# Substitutions in an antibody Fv against a Clostridioides difficile lysozyme family protein

The target is a lysozyme family protein from Clostridioides difficile.

Target sequence: SSKNQGIDDLNVAIQSYNYGGGYVGYVAGKGKKHTFNLAESFAREKSGGKKVTYTNPIAIAKNGGWRYGYGNMFYVELVNQYLTVPQVSGELAQKVMNEALKYQGW

Starting Fv, numbered sequentially along each chain: VH: QVQLKESGPGLVAPSQSLSITCTVSGFSLTKYGVNWVRQPPGKGLEWLGMIDHDGDKYYNSALKSRLSISKDNSKSQVFLKMNSLHTDDTARYYCARLPPTPDLYWGQGTTLTVSS VL: DIQMTQSPASLSASVGETVTITCRASGNVYNYLAWYQQKQGKSPQLLVYYASKLKDGVPSRFSGSGSGTQYSLKINSLQPEDFGSYYCQHLYEAPLTFGGGTKLEIK

Computed backbone of the complex, before any changes:
Amino acid sequence: SSKNQGIDDLNVAIQSYNYGGGYVGYVAGKGKKHTFNLAESFAREKSGGKKVTYTNPIAIAKNGGWRYGYGNMFYVELVNQYLTVPQVSGELAQKVMNEALKYQGW
Amino acid sequence: QVQLKESGPGLVAPSQSLSITCTVSGFSLTKYGVNWVRQPPGKGLEWLGMIDHDGDKYYNSALKSRLSISKDNSKSQVFLKMNSLHTDDTARYYCARLPPTPDLYWGQGTTLTVSS
Amino acid sequence: DIQMTQSPASLSASVGETVTITCRASGNVYNYLAWYQQKQGKSPQLLVYYASKLKDGVPSRFSGSGSGTQYSLKINSLQPEDFGSYYCQHLYEAPLTFGGGTKLEIK
């Protein structure tokens, strides 16, 4: 887990749910904080550079609609989108985040 | 006002090299990739390769040893080079910005004839 | 590499008929599949993207369907202006291969 490596960034935990625990170690040596660039570089390494089309609106806005073919490098952005919806209460936002922590690739 | 326009030599002898330039306007090569496609007379469309926004290049496996794609972002130009031309390389050559979104743009194409 | 097998290679039909053209991918393309119409001497024109989404301005008699490795383009109530060649192309991962094409001729 991220706590075992001195990391308390929630986004590391969220992205690691999608990528697996290897991402925790990856980030630990690179500032202990999730960034999109770190999520992208991890997926680049794990996919061998393989890109696939991905037309989620967040990806379209960021890079025109692609991701690396390992997990989902946009996973934190997708989860945080739910957490910023105006009609979502603090309890409901936490429940959405906990459910997102259970899922892969979405 | 997205446009792509191909410019090439028209006629080339066998064994020589082809160089075609795709000049783009209305979008940035730092944001969108460009694809090369050809169509021999009376035949179907054949994807040749692409260069993406990062400058990564991908090629048709059957032609990879003879193809080179490059670009100059500041000049809004993408270049296709093909070595060791055969008469079978006679075709109309297109550059295109292809979906996944509905924003499809093809150039008019330029004809290459490979003949003695 | 994902190859696209398109059938039929050629098709003859009368105005008013319904025709279906199919493409099979050798691997999953996750609905990243486009259909094009090409008239003689012209560049290909997009009809359908993302397997089933109709490009703005394309008549509603055209429809795309499918998922996974199997995709179809259907033209209901065929019109004289629909003759020409049709191509599928997957856009999931490079190489972005085309189907072999279907030449649609009006009887």

All structures and binding outcomes here come from computational prediction, and none is measured.

## 1. Light Tyr32→Arg

Problem: What happens when arginine replaces this CDR-L1 tyrosine?

Solution: Predicted binding is reduced. The tyrosine rests against target Thr53 and Thr55, and hydrogen-bonds to both the backbone and side chain of Thr55. The candidate cannot be placed reliably on the target, but a flexible, charged side chain probably covers these threonines less well than a flat ring.

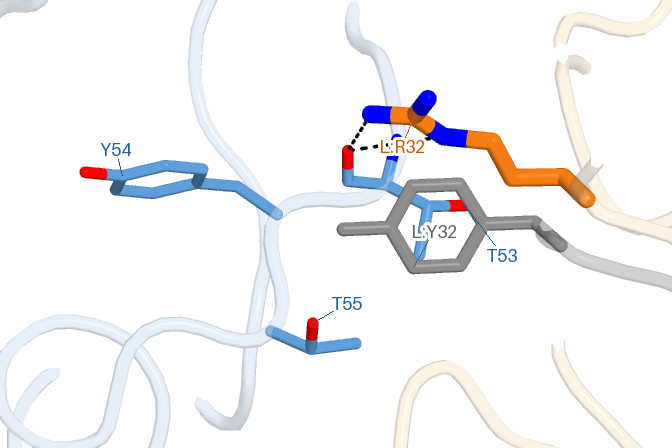
Light Tyr32→Arg beside target Thr53, Tyr54 and Thr55, with the old side chain gray, the new one orange and target residues blue. In every panel, a dashed line is a polar contact in that particular model; the text goes by what most predictions agree on, which may be fewer bonds.

## 2. Light Tyr92→Asn

Problem: How does a small amide fare at this CDR-L3 position?

Solution: The substitution is predicted to be damaging. Light Tyr92 lies against target Val52 while its backbone hydrogen-bonds to target Thr53. Asparagine could in principle keep those backbone bonds, but the modelled complex is too uncertain to show what it does.

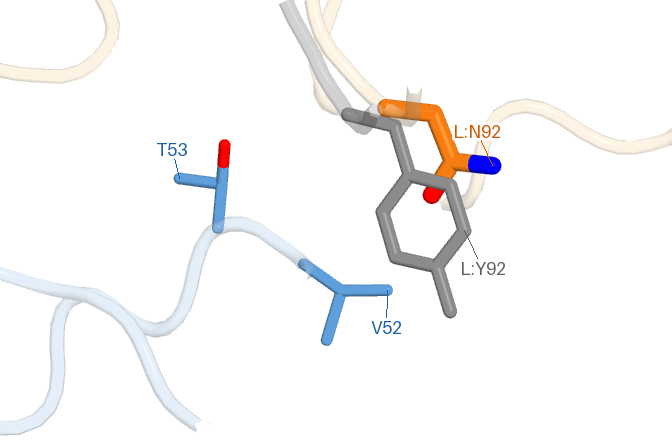
Light Tyr92→Asn, overlaid on the working design's pose, with target Val52 and Thr53.

## 3. Heavy Asp56→Arg

Problem: What follows from reversing this charge in CDR-H2?

Solution: The predicted effect is negative. Heavy Asp56 forms a salt bridge with target Lys51, as do heavy Asp52 and Asp54. No dependable structure emerges, though arginine would be expected to replace that attraction with repulsion.

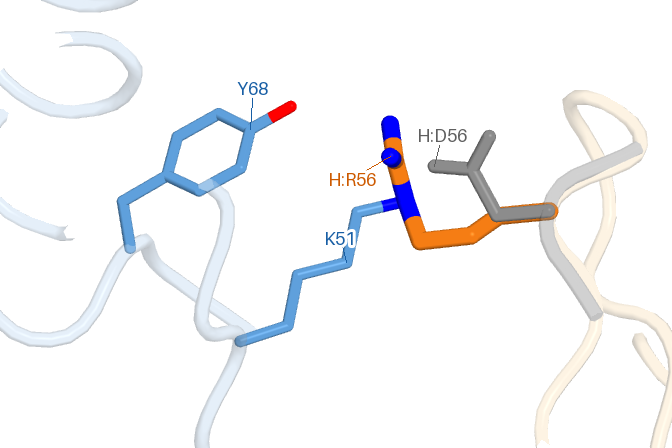
Heavy Asp56→Arg, overlaid on the working design's pose, with target Lys51 and Tyr68.

## 4. Light Tyr92→Gln

Problem: What does glutamine, one methylene longer than asparagine, do here?

Solution: Predicted binding is essentially unchanged. Glutamine gives up the packing against target Val52 but keeps the backbone hydrogen bonds to target Thr53, suggesting that the ring is dispensable when the backbone stays paired. The working design retains tyrosine.

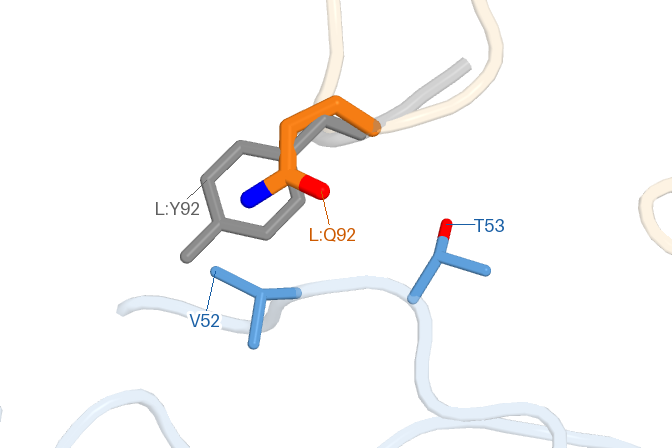
Light Tyr92→Gln beside target Val52 and Thr53.

## 5. Light Tyr92→Arg

Problem: How does the same position respond to a positive charge?

Solution: Arginine is predicted to be tolerated, without a gain, and is not carried forward. It preserves both the backbone bonds to target Thr53 and the contact with target Val52, plausibly through its aliphatic stem. Its charge comes near target Arg67 at no evident net cost.

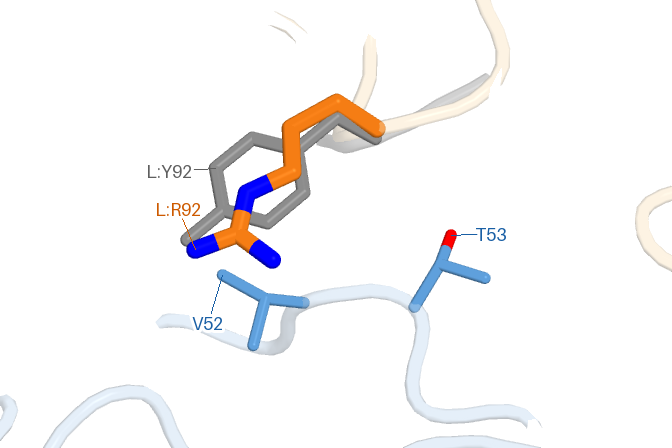
Light Tyr92→Arg next to target Val52 and Thr53.

## 6. Heavy Asp54→Ser

Problem: What is the effect of exchanging this CDR-H2 carboxylate for a hydroxyl?

Solution: The exchange is predicted to impair binding. Neutral serine cannot reproduce the aspartate's salt bridge to target Lys51. The candidate's placement is uncertain, but the result suggests that the neighbouring aspartates do not make up for the lost charge.

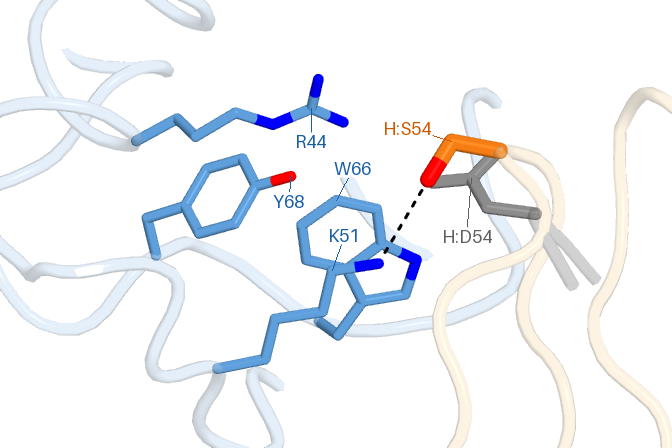
Heavy Asp54→Ser with target Arg44, Lys51, Trp66 and Tyr68.

## 7. Light Tyr32→Glu

Problem: How does an acidic side chain compare with the CDR-L1 tyrosine?

Solution: Predicted binding is reduced, and the new contacts cannot be assigned with confidence. Glutamate can accept hydrogen bonds but has no ring to lay over target Thr53 and Thr55. Since both charges fare poorly, the missing tyrosine shape is a likelier cause than the sign of the charge.

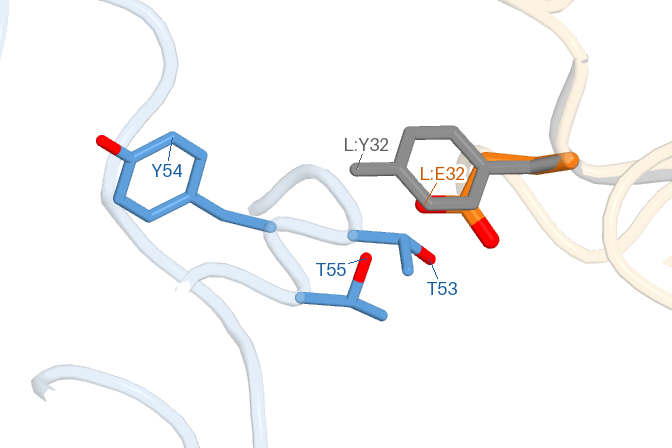
Light Tyr32→Glu, overlaid on the working design's pose, with target Thr53, Tyr54 and Thr55.

## 8. Heavy Pro100→Gln

Problem: What happens when this CDR-H3 proline becomes a flexible amide?

Solution: Predicted binding stays about the same. Proline sits against target Thr53 and Thr55, whereas glutamine only grazes target Thr55, Gly64 and Gly65. The contacts do not explain why the lost packing costs so little. Proline stays in the working design.

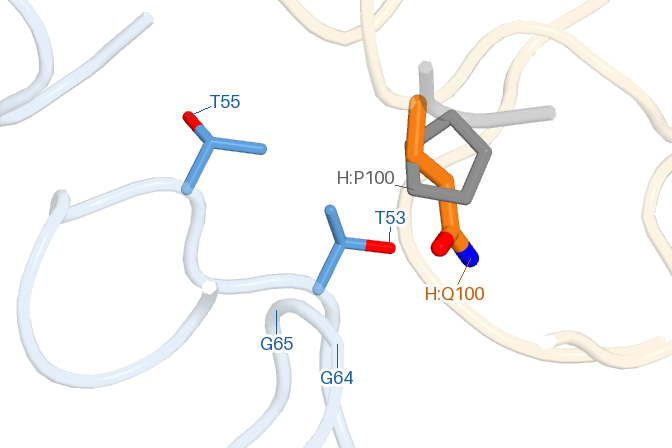
Heavy Pro100→Gln with target Thr53, Thr55, Gly64 and Gly65.

## 9. Light Tyr32→Pro

Problem: How does proline's compact ring perform in place of the aromatic one?

Solution: It is predicted to be damaging. Proline lacks the reach and the hydroxyl that tyrosine offers target Thr53 and Thr55, and it may also distort CDR-L1. Without a trustworthy model of the complex, both explanations remain inferences.

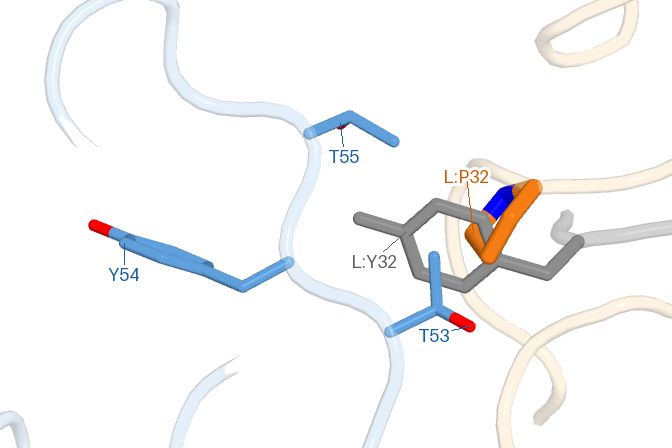
Light Tyr32→Pro near target Thr53, Tyr54 and Thr55.

## 10. Heavy His53→Asn

Problem: What comes of replacing this CDR-H2 imidazole with an amide?

Solution: Predicted binding is improved. Histidine leans on target Trp66, while asparagine forms a hydrogen bond with it. Tryptophan's indole NH can donate to an amide oxygen, and this directed bond may be worth more than the earlier packing. Heavy Asn53 joins the working design.

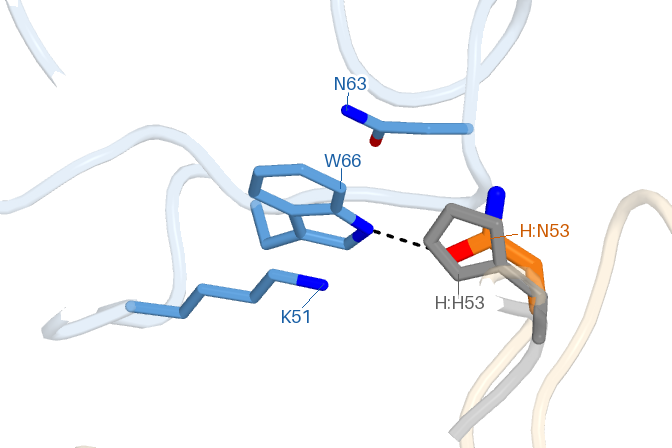
Heavy His53→Asn with target Lys51, Asn63 and Trp66.

## 11. Light Tyr32→Trp

Problem: What does a larger aromatic side chain do in CDR-L1?

Solution: The predicted effect is strongly negative, and no reliable binding arrangement is found. The indole may be too bulky for the space beside target Thr53 and Thr55, and it lacks tyrosine's hydroxyl. Aromatic character alone appears insufficient.

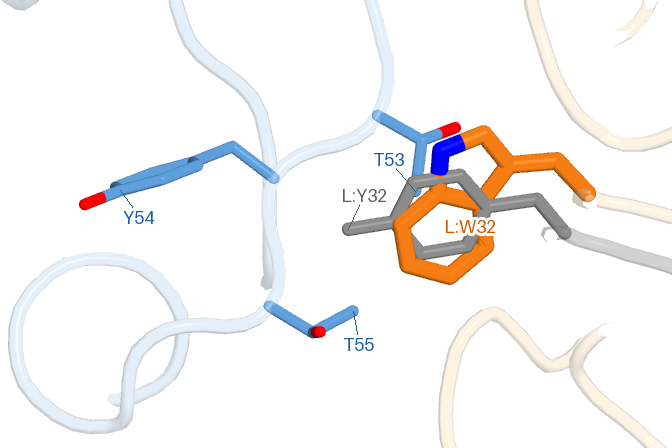
Light Tyr32→Trp beside target Thr53, Tyr54 and Thr55.

## 12. Heavy Asn53→Tyr / heavy Asp56→Gln / light Tyr92→Glu

Problem: How do these CDR-H2 and CDR-L3 substitutions behave together?

Solution: Predicted binding is greatly reduced. The candidate removes the amide bonded to target Trp66, a charge paired with target Lys51 and the ring against target Val52. Its own contacts are unresolved, and the loss cannot be assigned to any single substitution.

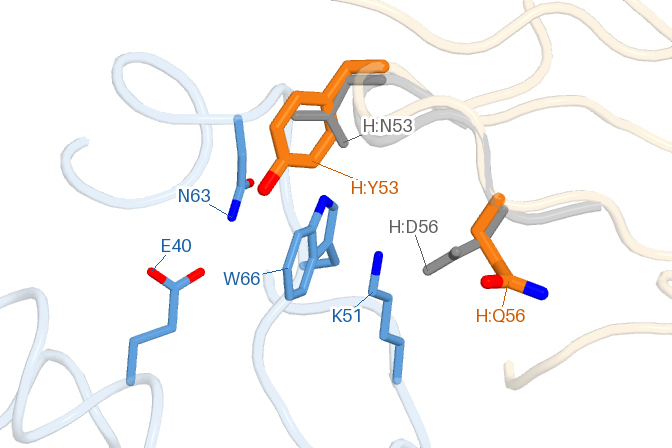
Heavy Asn53→Tyr / heavy Asp56→Gln, overlaid on the working design's pose, with target Glu40, Lys51, Asn63 and Trp66.

## 13. Light Tyr92→Leu

Problem: How does a branched hydrophobic side chain fare in CDR-L3?

Solution: Leucine is predicted to impair binding. The model is too doubtful to show whether tyrosine's packing against target Val52 or its backbone bonds to target Thr53 survive. With glutamine and arginine tolerated earlier, hydrophobicity alone does not explain this position's preferences.

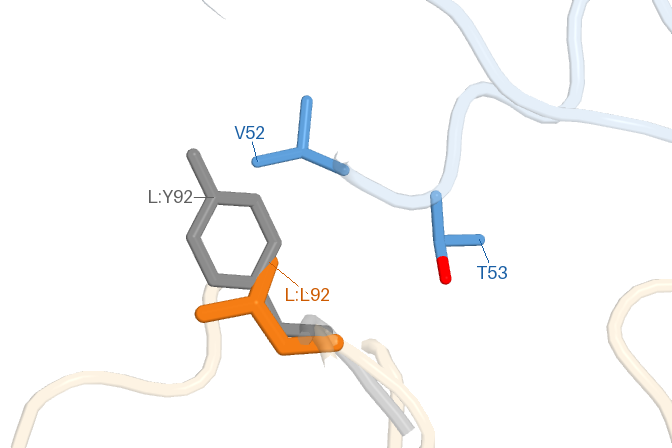
Light Tyr92→Leu near target Val52 and Thr53.

## 14. Heavy Pro99→Val

Problem: What results when valine replaces this CDR-H3 proline?

Solution: The substitution is predicted to be advantageous. Proline makes no consistent target contact, while valine brushes target Thr55 and Gly64. Meanwhile, light Tyr32 loses its hydrogen bond to the target Thr55 side chain. These changes hardly account for the gain, though removing proline's constraint may let the loop settle more favourably. Heavy Val99 is carried forward.

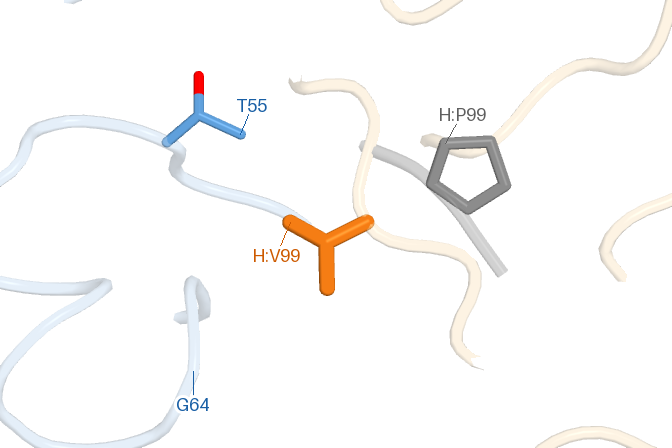
Heavy Pro99→Val with target Thr55 and Gly64.

## 15. Heavy Tyr32→Asn / heavy Asp52→Tyr / light Tyr92→Trp

Problem: What is the combined effect of removing a ring from CDR-H1, adding one to CDR-H2 and enlarging one in CDR-L3?

Solution: The predicted effect is positive, and all three enter the working design. Heavy Tyr52 trades a salt bridge with target Lys51 for packing against that lysine and target Trp66. Light Trp92 keeps the contact with target Val52 and the backbone bonds to target Thr53. Heavy Asn32 only skims target Asn63 and Gly64, whereas tyrosine rests on target Ile60 and Gly64. Light Tyr32 also loses its hydrogen bond to the target Thr55 backbone. The new aromatic packing may outweigh these losses, but no substitution can be credited individually.

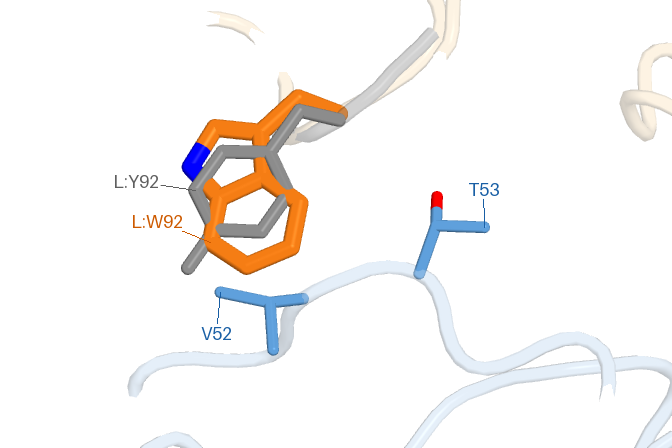
Light Tyr92→Trp beside target Val52 and Thr53.

## The resulting design and what the predictions favour

The best design carries heavy Tyr32→Asn / heavy Asp52→Tyr / heavy His53→Asn / heavy Pro99→Val / light Tyr92→Trp. Its predicted binding is greatly improved over the start, with moderate confidence in the modelled interface.

Final sequence: VH: QVQLKESGPGLVAPSQSLSITCTVSGFSLTKNGVNWVRQPPGKGLEWLGMIYNDGDKYYNSALKSRLSISKDNSKSQVFLKMNSLHTDDTARYYCARLVPTPDLYWGQGTTLTVSS VL: DIQMTQSPASLSASVGETVTITCRASGNVYNYLAWYQQKQGKSPQLLVYYASKLKDGVPSRFSGSGSGTQYSLKINSLQPEDFGSYYCQHLWEAPLTFGGGTKLEIK

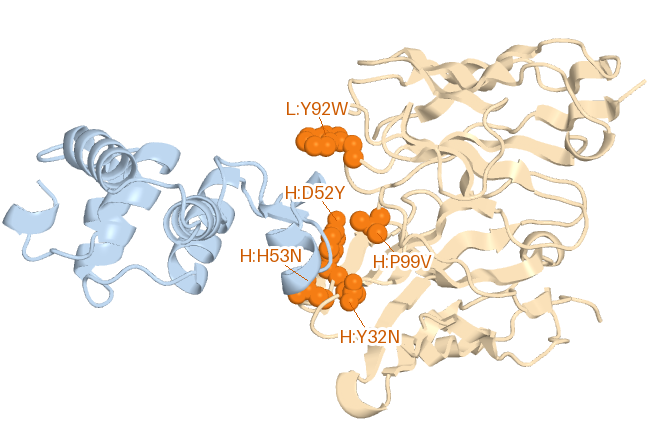
The whole final complex, with the target pale blue, the binder pale orange and the substituted side chains as orange spheres.

Around target Lys51 and Trp66, the predictions favour acids at heavy 54 and 56 and a small hydrogen-bonding amide at heavy 53. An aromatic ring fits at heavy 52, at least in the combination tested. Light Glu93 pairs with target Lys50, heavy Lys31 bonds backbone to backbone with target Gly64, and heavy Thr101 meets target Thr55, although these positions are not varied.

At target Thr53 and Thr55, light Tyr32 is preferred to every replacement tried, probably for its fit, since the best design keeps its packing without its hydrogen bonds. Heavy 100 accepts proline or glutamine, and heavy 99 favours valine over proline. The backbones of light 91 and 92 hold target Thr53, an arrangement compatible with tyrosine, glutamine, arginine or, in combination, tryptophan at 92.

The predictions argue against asparagine or leucine at light 92, against charged residues, proline or tryptophan at light 32, and against removing the negative charge at heavy 54 or reversing it at heavy 56.